# Shaping a nanobody against a nitrite reductase subunit

A histidine, in a loop just beyond a cysteine and a proline, marks one side of the site on this target, the small subunit of bacterial assimilatory nitrite reductase [NAD(P)H]. The binder is a 124-residue nanobody. All structures and binding effects described here are computed, and none is measured.

Target sequence: MAEWKSICELDEIPRMGSRVVRSTSGNIAIFRTSGGEVFALRDQCPHKGGPLSQGLVHGNQVTCPLHGWKLRLDTGEAVAPDEGCTRRYPVRIDSGTVFLQL

Starting nanobody: EVQVVESGGGLVQPGGSLRLSCAASGFTFSETIIAMAWYRQAPGNQHERVAIILTGGKTQYRDSVKGRFTISRDNAKNTGYLQMNSLKSEDTAVYYCATAINDLRREGHVRNYWGQGTQVTVSS

Modelled complex:
């Protein structure tokens, strides 16, 4: 059963950047776009496990720094011609606090 | 405060060459560049990735520029380059440099920095 868990303050996540959060099932990358939207993905590229948190955020996508694969932040799915997906975590922001549904 | 500045754009005839530079500065001692990429945007089009230097120095290119463009990086100078040869009218765009920068003192904290762009115009 997935429950909402308080993770961090919104201001701790840099715009055009990310924060990594450790969990029992692996690292989670929490991204914030230039527009201020927040997305959470497993910090593991579906190609060969590259750390998505270290990638380039552009629009609604992140480019993995290991092999250049692009993934959509809103779904965790690779952008063609890249293939596969990584786990997406639902995000809720309440009074400046970021929650994830783990 | 990190700054990223592009230079080297201009007007060139088809078949010509330009070399773009991407200078990154303003790092603290704990900040390092993870990756550098060049993007471009022509009027009415979306941004597209042109070239990227990945972790470990591996490079990738958009198919339309393979064999004509070469991305490189001088880590000692924190500067990236895009050598553009055999330029075509469809290469006309504003070119942007983007960097991903890790702060080793702030575990799990990565920021991206983008320059303001440099214009490349290929016209006879």
């Amino acid at each position: 059963m997935a429950e909402w868990k308080s993770i961090c303050e919104l201001d701790e996540i840099p715009r055009m950047g990310s924060r990594v959060v450790r969990s029992t099932s692996g690292n989670i990358a929490i991204f914030r776009t230039s527009g201020g939207e927040v997305f959470a993905l497993r910090d593991q590229c579906p190609h060969k496990g590259g750390p998505l948190s270290q990638g380039l955020v552009h629009g609604n996508q992140v480019t993995c720094p290991l092999h250049g694969w692009k993934l959509r932040l809103d779904t965790g799915e690779a952008v063609a011609p890249d293939e596969g997906c990584t786990r997406r975590y639902p995000v809720r922001i309440d009074s400046g606090t970021v929650f994830l549904q783990l | 405060e990190v700054q990223v500045v592009e230079s080297g754009g201009g007007l060139v005839q088809p078949g010509g060459s330009l070399r773009l530079s991407c200078a990154a500065s303003g790092f603290t001692f704990s900040e390092t560049i993870i990756a550098m990429a060049w993007y471009r945007q022509a009027p009415g089009n979306q941004h597209e990735r042109v070239a990227i230097i990945l972790t470990g120095g591996k490079t990738q290119y958009r198919d339309s520029v393979k064999g004509r463009f070469t991305i490189s990086r001088d880590n000692a100078k924190n500067t990236g380059y895009l050598q553009m040869n055999s330029l075509k009218s469809e290469d006309t765009a504003v070119y942007y440099c983007a960097t991903a920068i890790n702060d080793l003192r702030r575990e799990g904290h990565v920021r991206n920095y983008w320059g303001q762009g440099t214009q490349v115009t290929v016209s006879s």

Numbering runs sequentially along each chain, without an antibody scheme. Residues belong to the binder unless marked as the target's. Each candidate is built from and compared with the current lead, the best design so far.

## CDR3 and CDR2 across the site

Problem: Glu107 in CDR3 forms a salt bridge with target Arg22. Val110 pairs its backbone with target Ser18 and rests against target Ser53 and Gln54. Should I expect E107Y/V110L to boost binding?

Solution: No, expect a decline. Tyr107 only grazes target Arg22 and Asn27. Leu110 keeps the backbone bond but leaves target Ser53, and Ile34 loses target Pro65. The missing charge pair and poorer packing may both contribute.

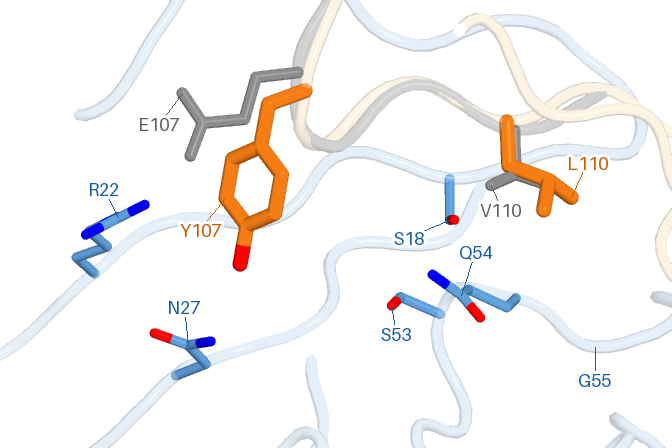
V110L/E107Y near target Ser18, Arg22 and Gln54, with old side chains gray, new ones orange and target residues blue. The close-ups each come from a single predicted structure, whose polar contacts are dashed; only those that persist from model to model count as bonds in the text.

Problem: Leu54 in CDR2 lies against target Pro65, His67 and Gly68, and Arg111 in CDR3 against target Pro14. Does L54W/R111K raise, lower or preserve predicted binding?

Solution: It lowers it sharply. No reliable bound arrangement emerges, so there are no contacts to read. Tryptophan may be too bulky for this target loop, though the lysine cannot be cleared of blame.

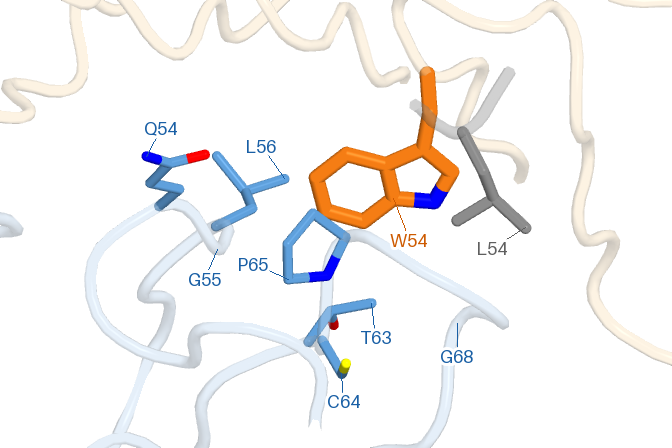
L54W beside target Thr63, Pro65 and Gly68.

Problem: In CDR3, Thr99 grazes target Leu56, and Glu107 pairs with target Arg22. Is T99Q/E107N predicted to bind worse than the current lead?

Solution: Yes, it is worse. Gln99 adds no real contact, and neutral Asn107 finds no steady partner. Giving up the salt bridge with nothing in return is a plausible cause.

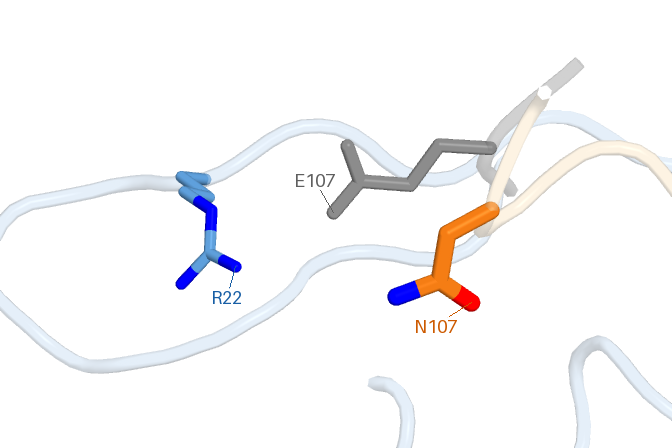
E107N beside target Arg22.

Problem: Gln60 in CDR2 hydrogen-bonds to the backbone of target His67. His109 skims target Glu12, Ser18 and Arg19, while Val110 meets target Ser18, Ser53 and Gln54. Is Q60I/H109Q/V110K expected to keep, gain or lose binding?

Solution: It is likely to lose binding. Lys110 retains valine's contacts, and Gln109 bonds to the backbone of target Glu12. However, Ile60 offers only packing against target His67 and Gly68, and both Thr55 and Ile34 release target Pro65. A looser hold on that loop may explain the decline.

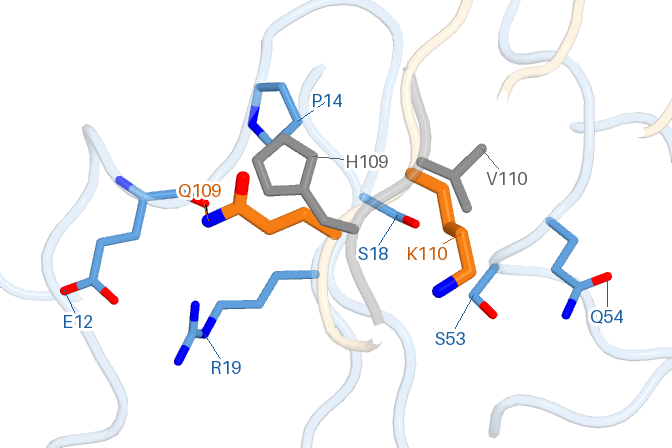
V110K/H109Q among target Glu12, Ser18, Ser53 and Gln54.

## Around target Gln54 and His67

Problem: Ile34 in CDR1 touches target Gln54 and Pro65, and Val110 sets a nonpolar side chain against target Ser53 and Gln54. Should I expect I34K/V110T to boost binding?

Solution: Yes, a boost is likely, and this candidate becomes the current lead. Threonine resembles valine in shape but carries a hydroxyl, and Thr110 gains a hydrogen bond to the backbone of target Ser53. Lys34 and now Asn102 lean on target Gln54. These contacts apparently outweigh losing the Glu107 salt bridge and one hydrogen bond each from Arg49 and Thr55, though neither change can be credited alone.

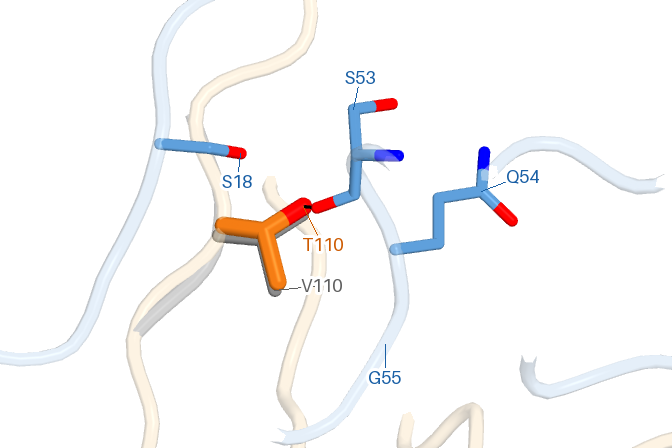
V110T with target Ser18, Ser53 and Gln54.

Problem: In CDR2, Ile52 lightly touches target Leu56 and Thr63, and Lys58 brushes target His67. Does I52W/K58S raise, lower or preserve predicted binding?

Solution: It lowers it greatly. Trp52 just reaches target Gly68, and Ser58 has no stable contact. Arg49 regains its bond to target Gly68, but Lys34 and Asn102 leave target Gln54, and Thr110 loses its bond to target Ser53. Such distant losses suggest that the large ring shifts the binder.

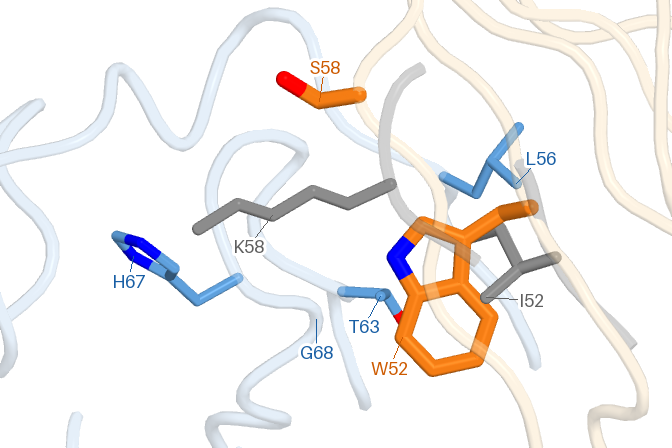
I52W/K58S near target Leu56, Thr63, His67 and Gly68.

Problem: Gln60 and Thr110 hydrogen-bond to the backbone of target His67 and Ser53, respectively. Is Q60I/T110V predicted to bind worse than the current lead?

Solution: Yes, it is far worse. Both bonds vanish and Asn102 leaves target Gln54, although the Glu107 salt bridge returns. Nonpolar side chains cannot satisfy backbone polar groups, which probably accounts for the cost.

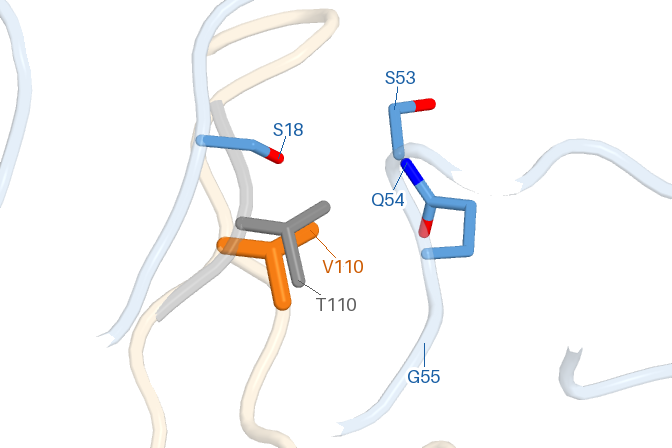
T110V with target Ser18, Ser53 and Gln54.

Problem: Gln60 bonds to target His67, and Ala100 in CDR3 nestles against target Gly55 and Leu56. Is Q60S/A100N expected to keep, gain or lose binding?

Solution: It is likely to lose a great deal. The complex cannot be modelled with confidence. Serine may be too short to replace glutamine, or asparagine too large for alanine's space.

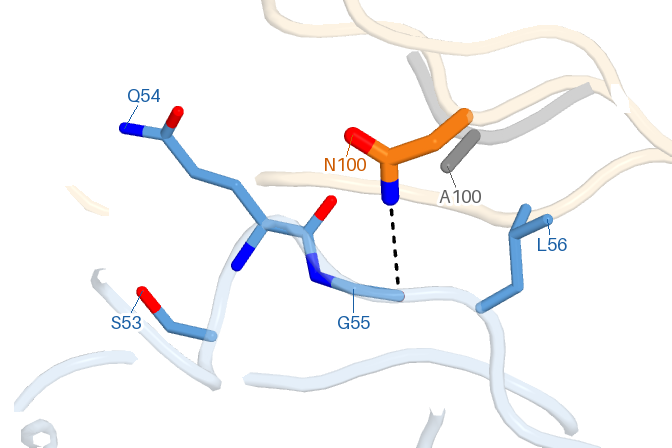
A100N beside target Gln54, Gly55 and Leu56.

## Around target Leu56 and Pro14

Problem: Ala37 in CDR1 just reaches target Leu56, and Arg111 lies on target Pro14. Should I expect A37I/R111M to boost binding?

Solution: No, expect a steep decline. With no dependable model of the complex, contacts cannot explain it. One possibility is that branched isoleucine crowds the nanobody's own fold.

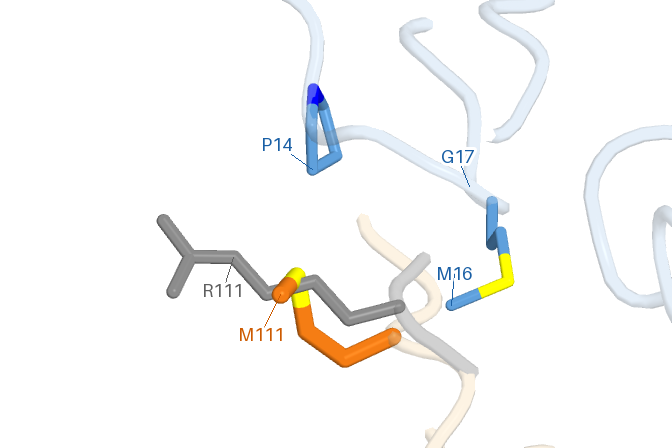
R111M near target Pro14, Met16 and Gly17.

Problem: In CDR1, Thr32 has no steady target contact, and Ala35 only grazes target Leu56 and Pro65. Does T32G/A35I raise, lower or preserve predicted binding?

Solution: It raises it, and both changes pass into the current lead. Ile35 fits against target Gly55, Leu56, Thr63 and Pro65. Tyr39 and Ala98 close onto target Leu56, and Thr55 onto target Pro65. Filling a largely nonpolar gap is the likely gain, though Gly32, still without a contact, could help by relaxing the loop.

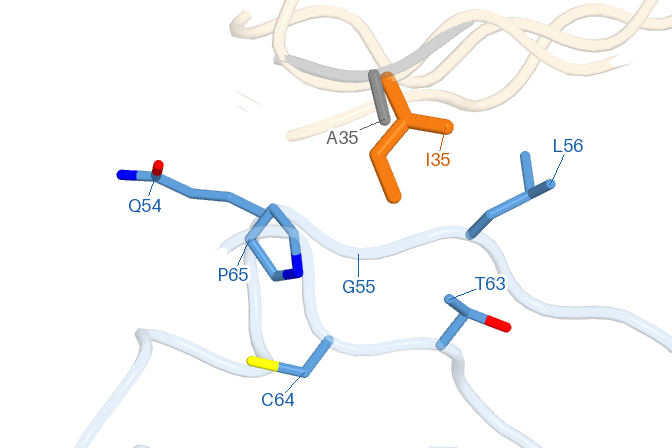
A35I among target Gly55, Leu56, Thr63 and Pro65.

Problem: Thr59 in CDR2 makes no lasting target contact, and Arg111 rests on target Pro14. Is T59L/R111Y predicted to bind worse than the current lead?

Solution: No, it is about equivalent, and the lead stays. Leu59 finds no partner, while Tyr111 covers the same proline, apparently serving as well as arginine. New contacts from His109 to target Glu12 and Pro14, and from Arg49 to target Gly68, bring no clear benefit.

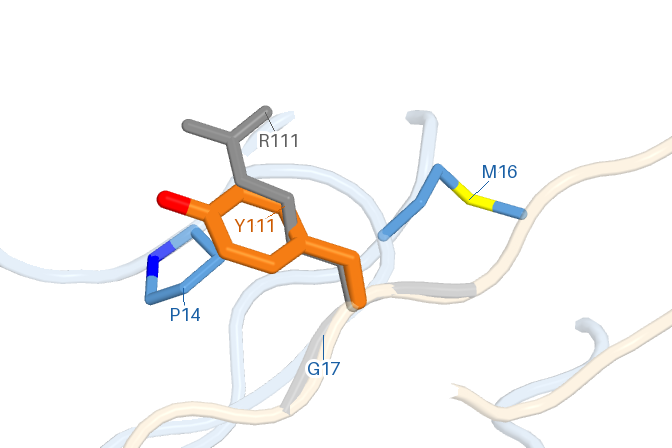
R111Y near target Pro14, Met16 and Gly17.

Problem: In CDR3, Ala98 touches target Leu56, and Gly108 pairs backbone to backbone with target Val20. Is A98E/G108R expected to keep, gain or lose binding?

Solution: It is likely to lose binding heavily. Glu98 bonds to target His58 and Arg108 keeps the pairing, yet Ile35, Tyr39 and His47 all lose packing, and Arg49 sits near the like charge of target Lys70. Burying a carboxylate beside a leucine may be the main cost.

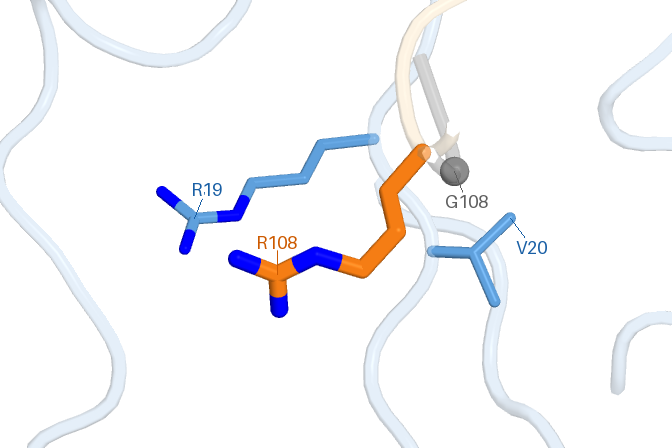
G108R beside target Arg19 and Val20.

Problem: Along CDR3, Thr99 skims target Leu56, Asn102 leans on target Gln54, and Gly108 pairs with target Val20. Should I expect T99I/N102S/G108L to boost binding?

Solution: No, expect little change. Ile99 and Ser102 make only glancing contacts, and Leu108 keeps the backbone bond, which evidently does not require glycine. A new hydrogen bond from His109 to target Arg19 may offset packing lost around target Leu56 and Thr63.

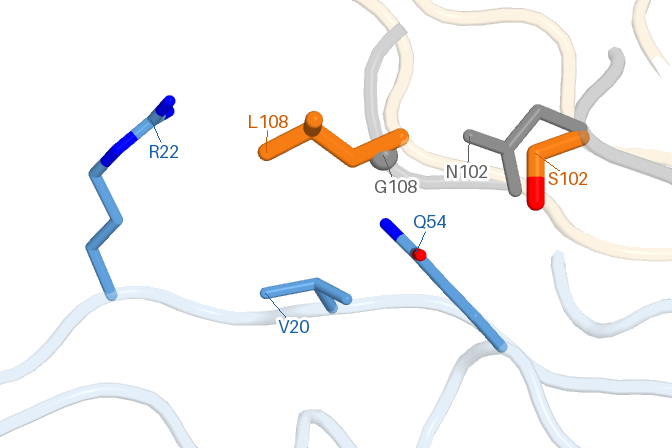
G108L/N102S with target Val20, Arg22 and Gln54.

Problem: Ile35 contacts target Gly55, Leu56, Thr63 and Pro65. Asn102 meets target Gln54, and His109 meets target Arg19. Does I35L/N102S/H109T raise, lower or preserve predicted binding?

Solution: It roughly preserves it. Leu35 keeps all those partners except target Thr63, suggesting that similar nonpolar bulk suffices. Thr109 adds target Pro14, while Ser102 disengages and Ala100 leaves target Leu56.

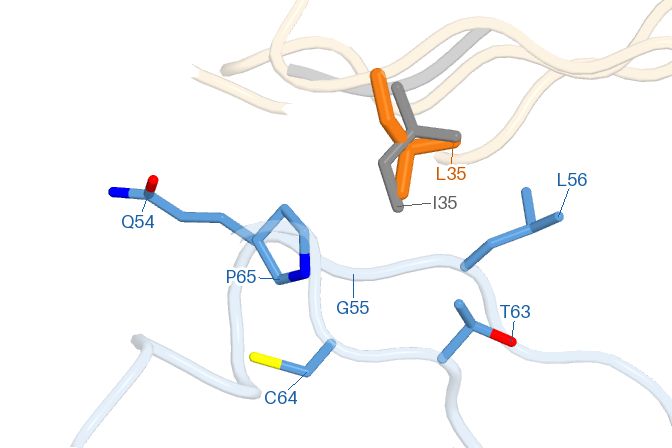
I35L among target Gly55, Leu56, Thr63 and Pro65.

## The CDR2 edge and the CDR3 strand

Problem: Lys58 brushes target His67, Ala98 sits against target Leu56, and Arg106 in CDR3 grazes target Glu12. Is K58E/A98V/R106K predicted to bind worse than the current lead?

Solution: No, it is about equivalent. Glu58 skims target Leu66 and His67, and Lys106 has no steady partner, so both seem peripheral here. Val98 hardly reaches target Leu56, and Ile35, Tyr39 and His47 lose some packing. The contacts do not explain why this costs so little.

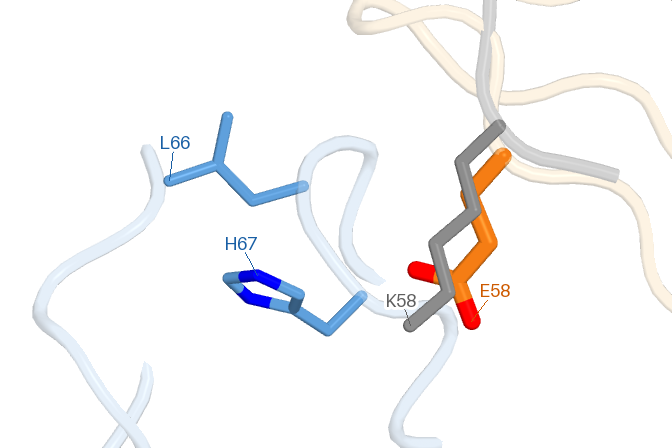
K58E beside target Leu66 and His67.

Problem: Thr59 lacks a steady partner, His109 lies against target Arg19, and Arg111 against target Pro14. Is T59L/H109V/R111Y expected to keep, gain or lose binding?

Solution: It is likely to gain binding, and it becomes the current lead. Val109 and Tyr111 both press on target Pro14, while Leu59 remains free. Arg49 bonds to target Gly68, although Ile35 loses target Thr63 and Arg106 nears the like charge of target Arg19. Since T59L/R111Y alone is neutral, H109V makes the difference in this combination, perhaps because valine suits both an extended backbone and proline's nonpolar ring.

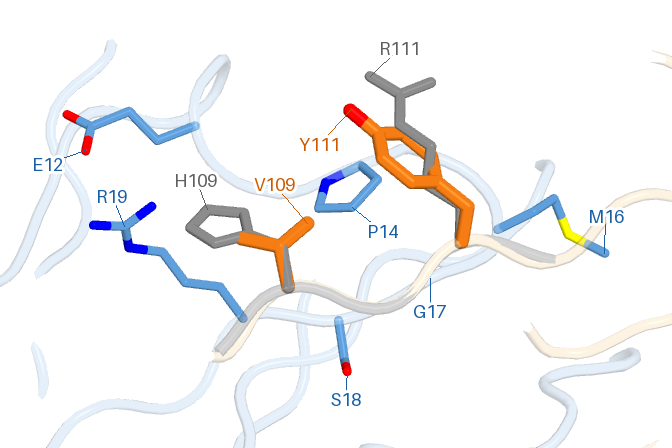
H109V/R111Y near target Glu12, Pro14 and Arg19.

Problem: Thr55 packs and pairs its backbone with target Pro65, while Lys58 and Gln60 now both hydrogen-bond to target His67. Should I expect T55F/K58Y/Q60T to boost binding?

Solution: No, expect a decline. Tyr58 still rests on the histidine, but Phe55 and Thr60 scarcely touch the loop, and all three hydrogen bonds disappear. Aromatic bulk seems a poor substitute for them.

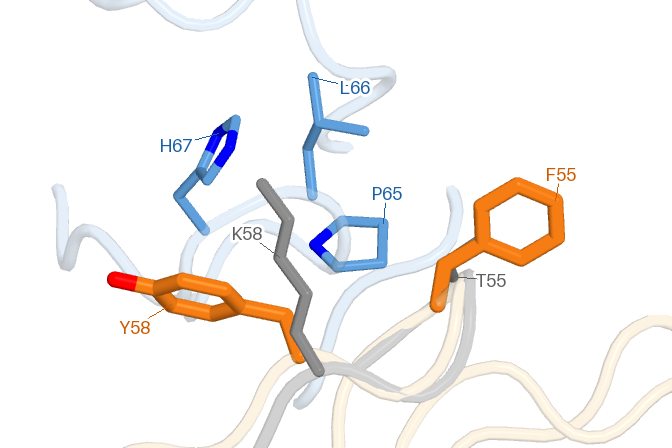
K58Y/T55F beside target Pro65, Leu66 and His67.

Problem: Gly108, Thr110 and Asn112 pair their backbones with target Val20, Ser18 and Met16. Thr110 also bonds to the backbone of target Ser53, and Asn112 to that of target Gly55 and Val57. Does G108E/T110R/N112S raise, lower or preserve predicted binding?

Solution: It lowers it. The pairing survives, and Glu108 gains a salt bridge with target Arg19. However, Arg110 bonds to the side chain of target Ser53 instead of its backbone, and Ser112 loses target Gly55 and Leu56. Those close contacts are probably worth more than the new charge pair.

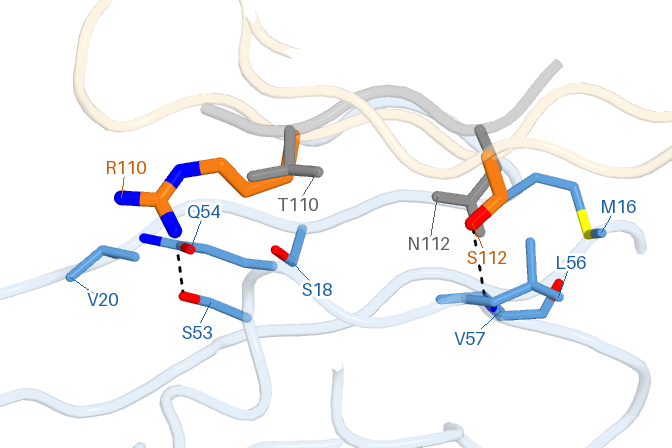
T110R/N112S among target Met16, Ser18, Ser53 and Val57.

Problem: Thr99 grazes target Leu56. Asn112 lies against target Met16 and Leu56 while bridging the backbone of target Gly55 and Val57. Is T99I/N112Q predicted to bind worse than the current lead?

Solution: Yes, it is worse. Ile99 remains marginal, and Gln112 keeps most contacts but loses the bond to target Gly55. T99I also appears in a neutral candidate, so suspicion falls on glutamine, whose extra carbon may misplace the amide.

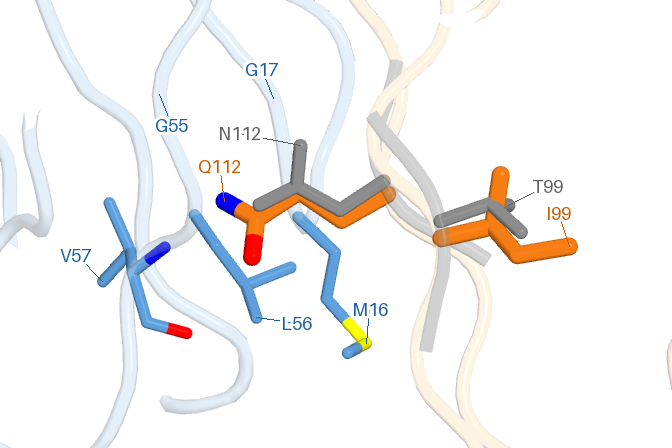
N112Q/T99I near target Met16, Gly55, Leu56 and Val57.

## The whole interface

The best design is the T59L/H109V/R111Y candidate, which carries T32G/I34K/A35I/T59L/H109V/V110T/R111Y in all. It is predicted to bind far better than the starting nanobody, with a confidently modelled interface.

Final nanobody: EVQVVESGGGLVQPGGSLRLSCAASGFTFSEGIKIMAWYRQAPGNQHERVAIILTGGKLQYRDSVKGRFTISRDNAKNTGYLQMNSLKSEDTAVYYCATAINDLRREGVTYNYWGQGTQVTVSS

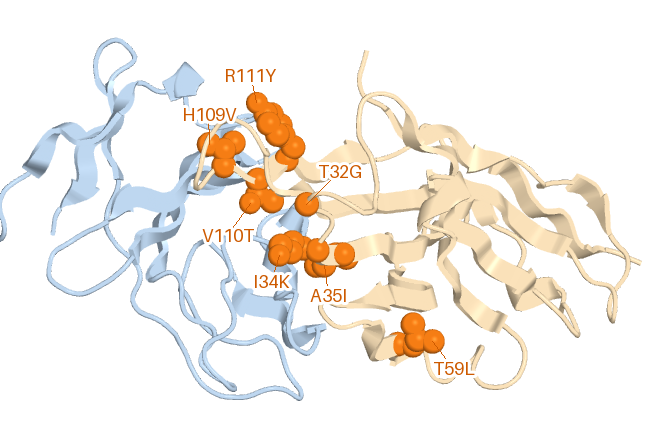
The final complex, with the target pale blue, the binder pale orange and side chains that differ from the start as orange spheres.

The predictions favor a CDR3 that pairs its backbone with target Met16, Ser18 and Val20. Along it, compact polar side chains, threonine at 110 and asparagine at 112, reach further backbone groups of the target. Valine at 109 covers target Pro14 alongside tyrosine at 111.

Around target Leu56, they favor isoleucine or leucine at binder position 35, with small nonpolar residues at 98 and 100. Against the target loop from Pro65 to Gly68, they favor keeping Leu54 for packing and Thr55 and Gln60 for hydrogen bonds.

They argue against tryptophan at 52 or 54, glutamate at 98, long side chains at 110, and replacing Gln60 or Asn112, although each warning rests on combined changes. Overall, the predictions reward snug packing and hydrogen bonds to the target's backbone more consistently than salt bridges at the rim.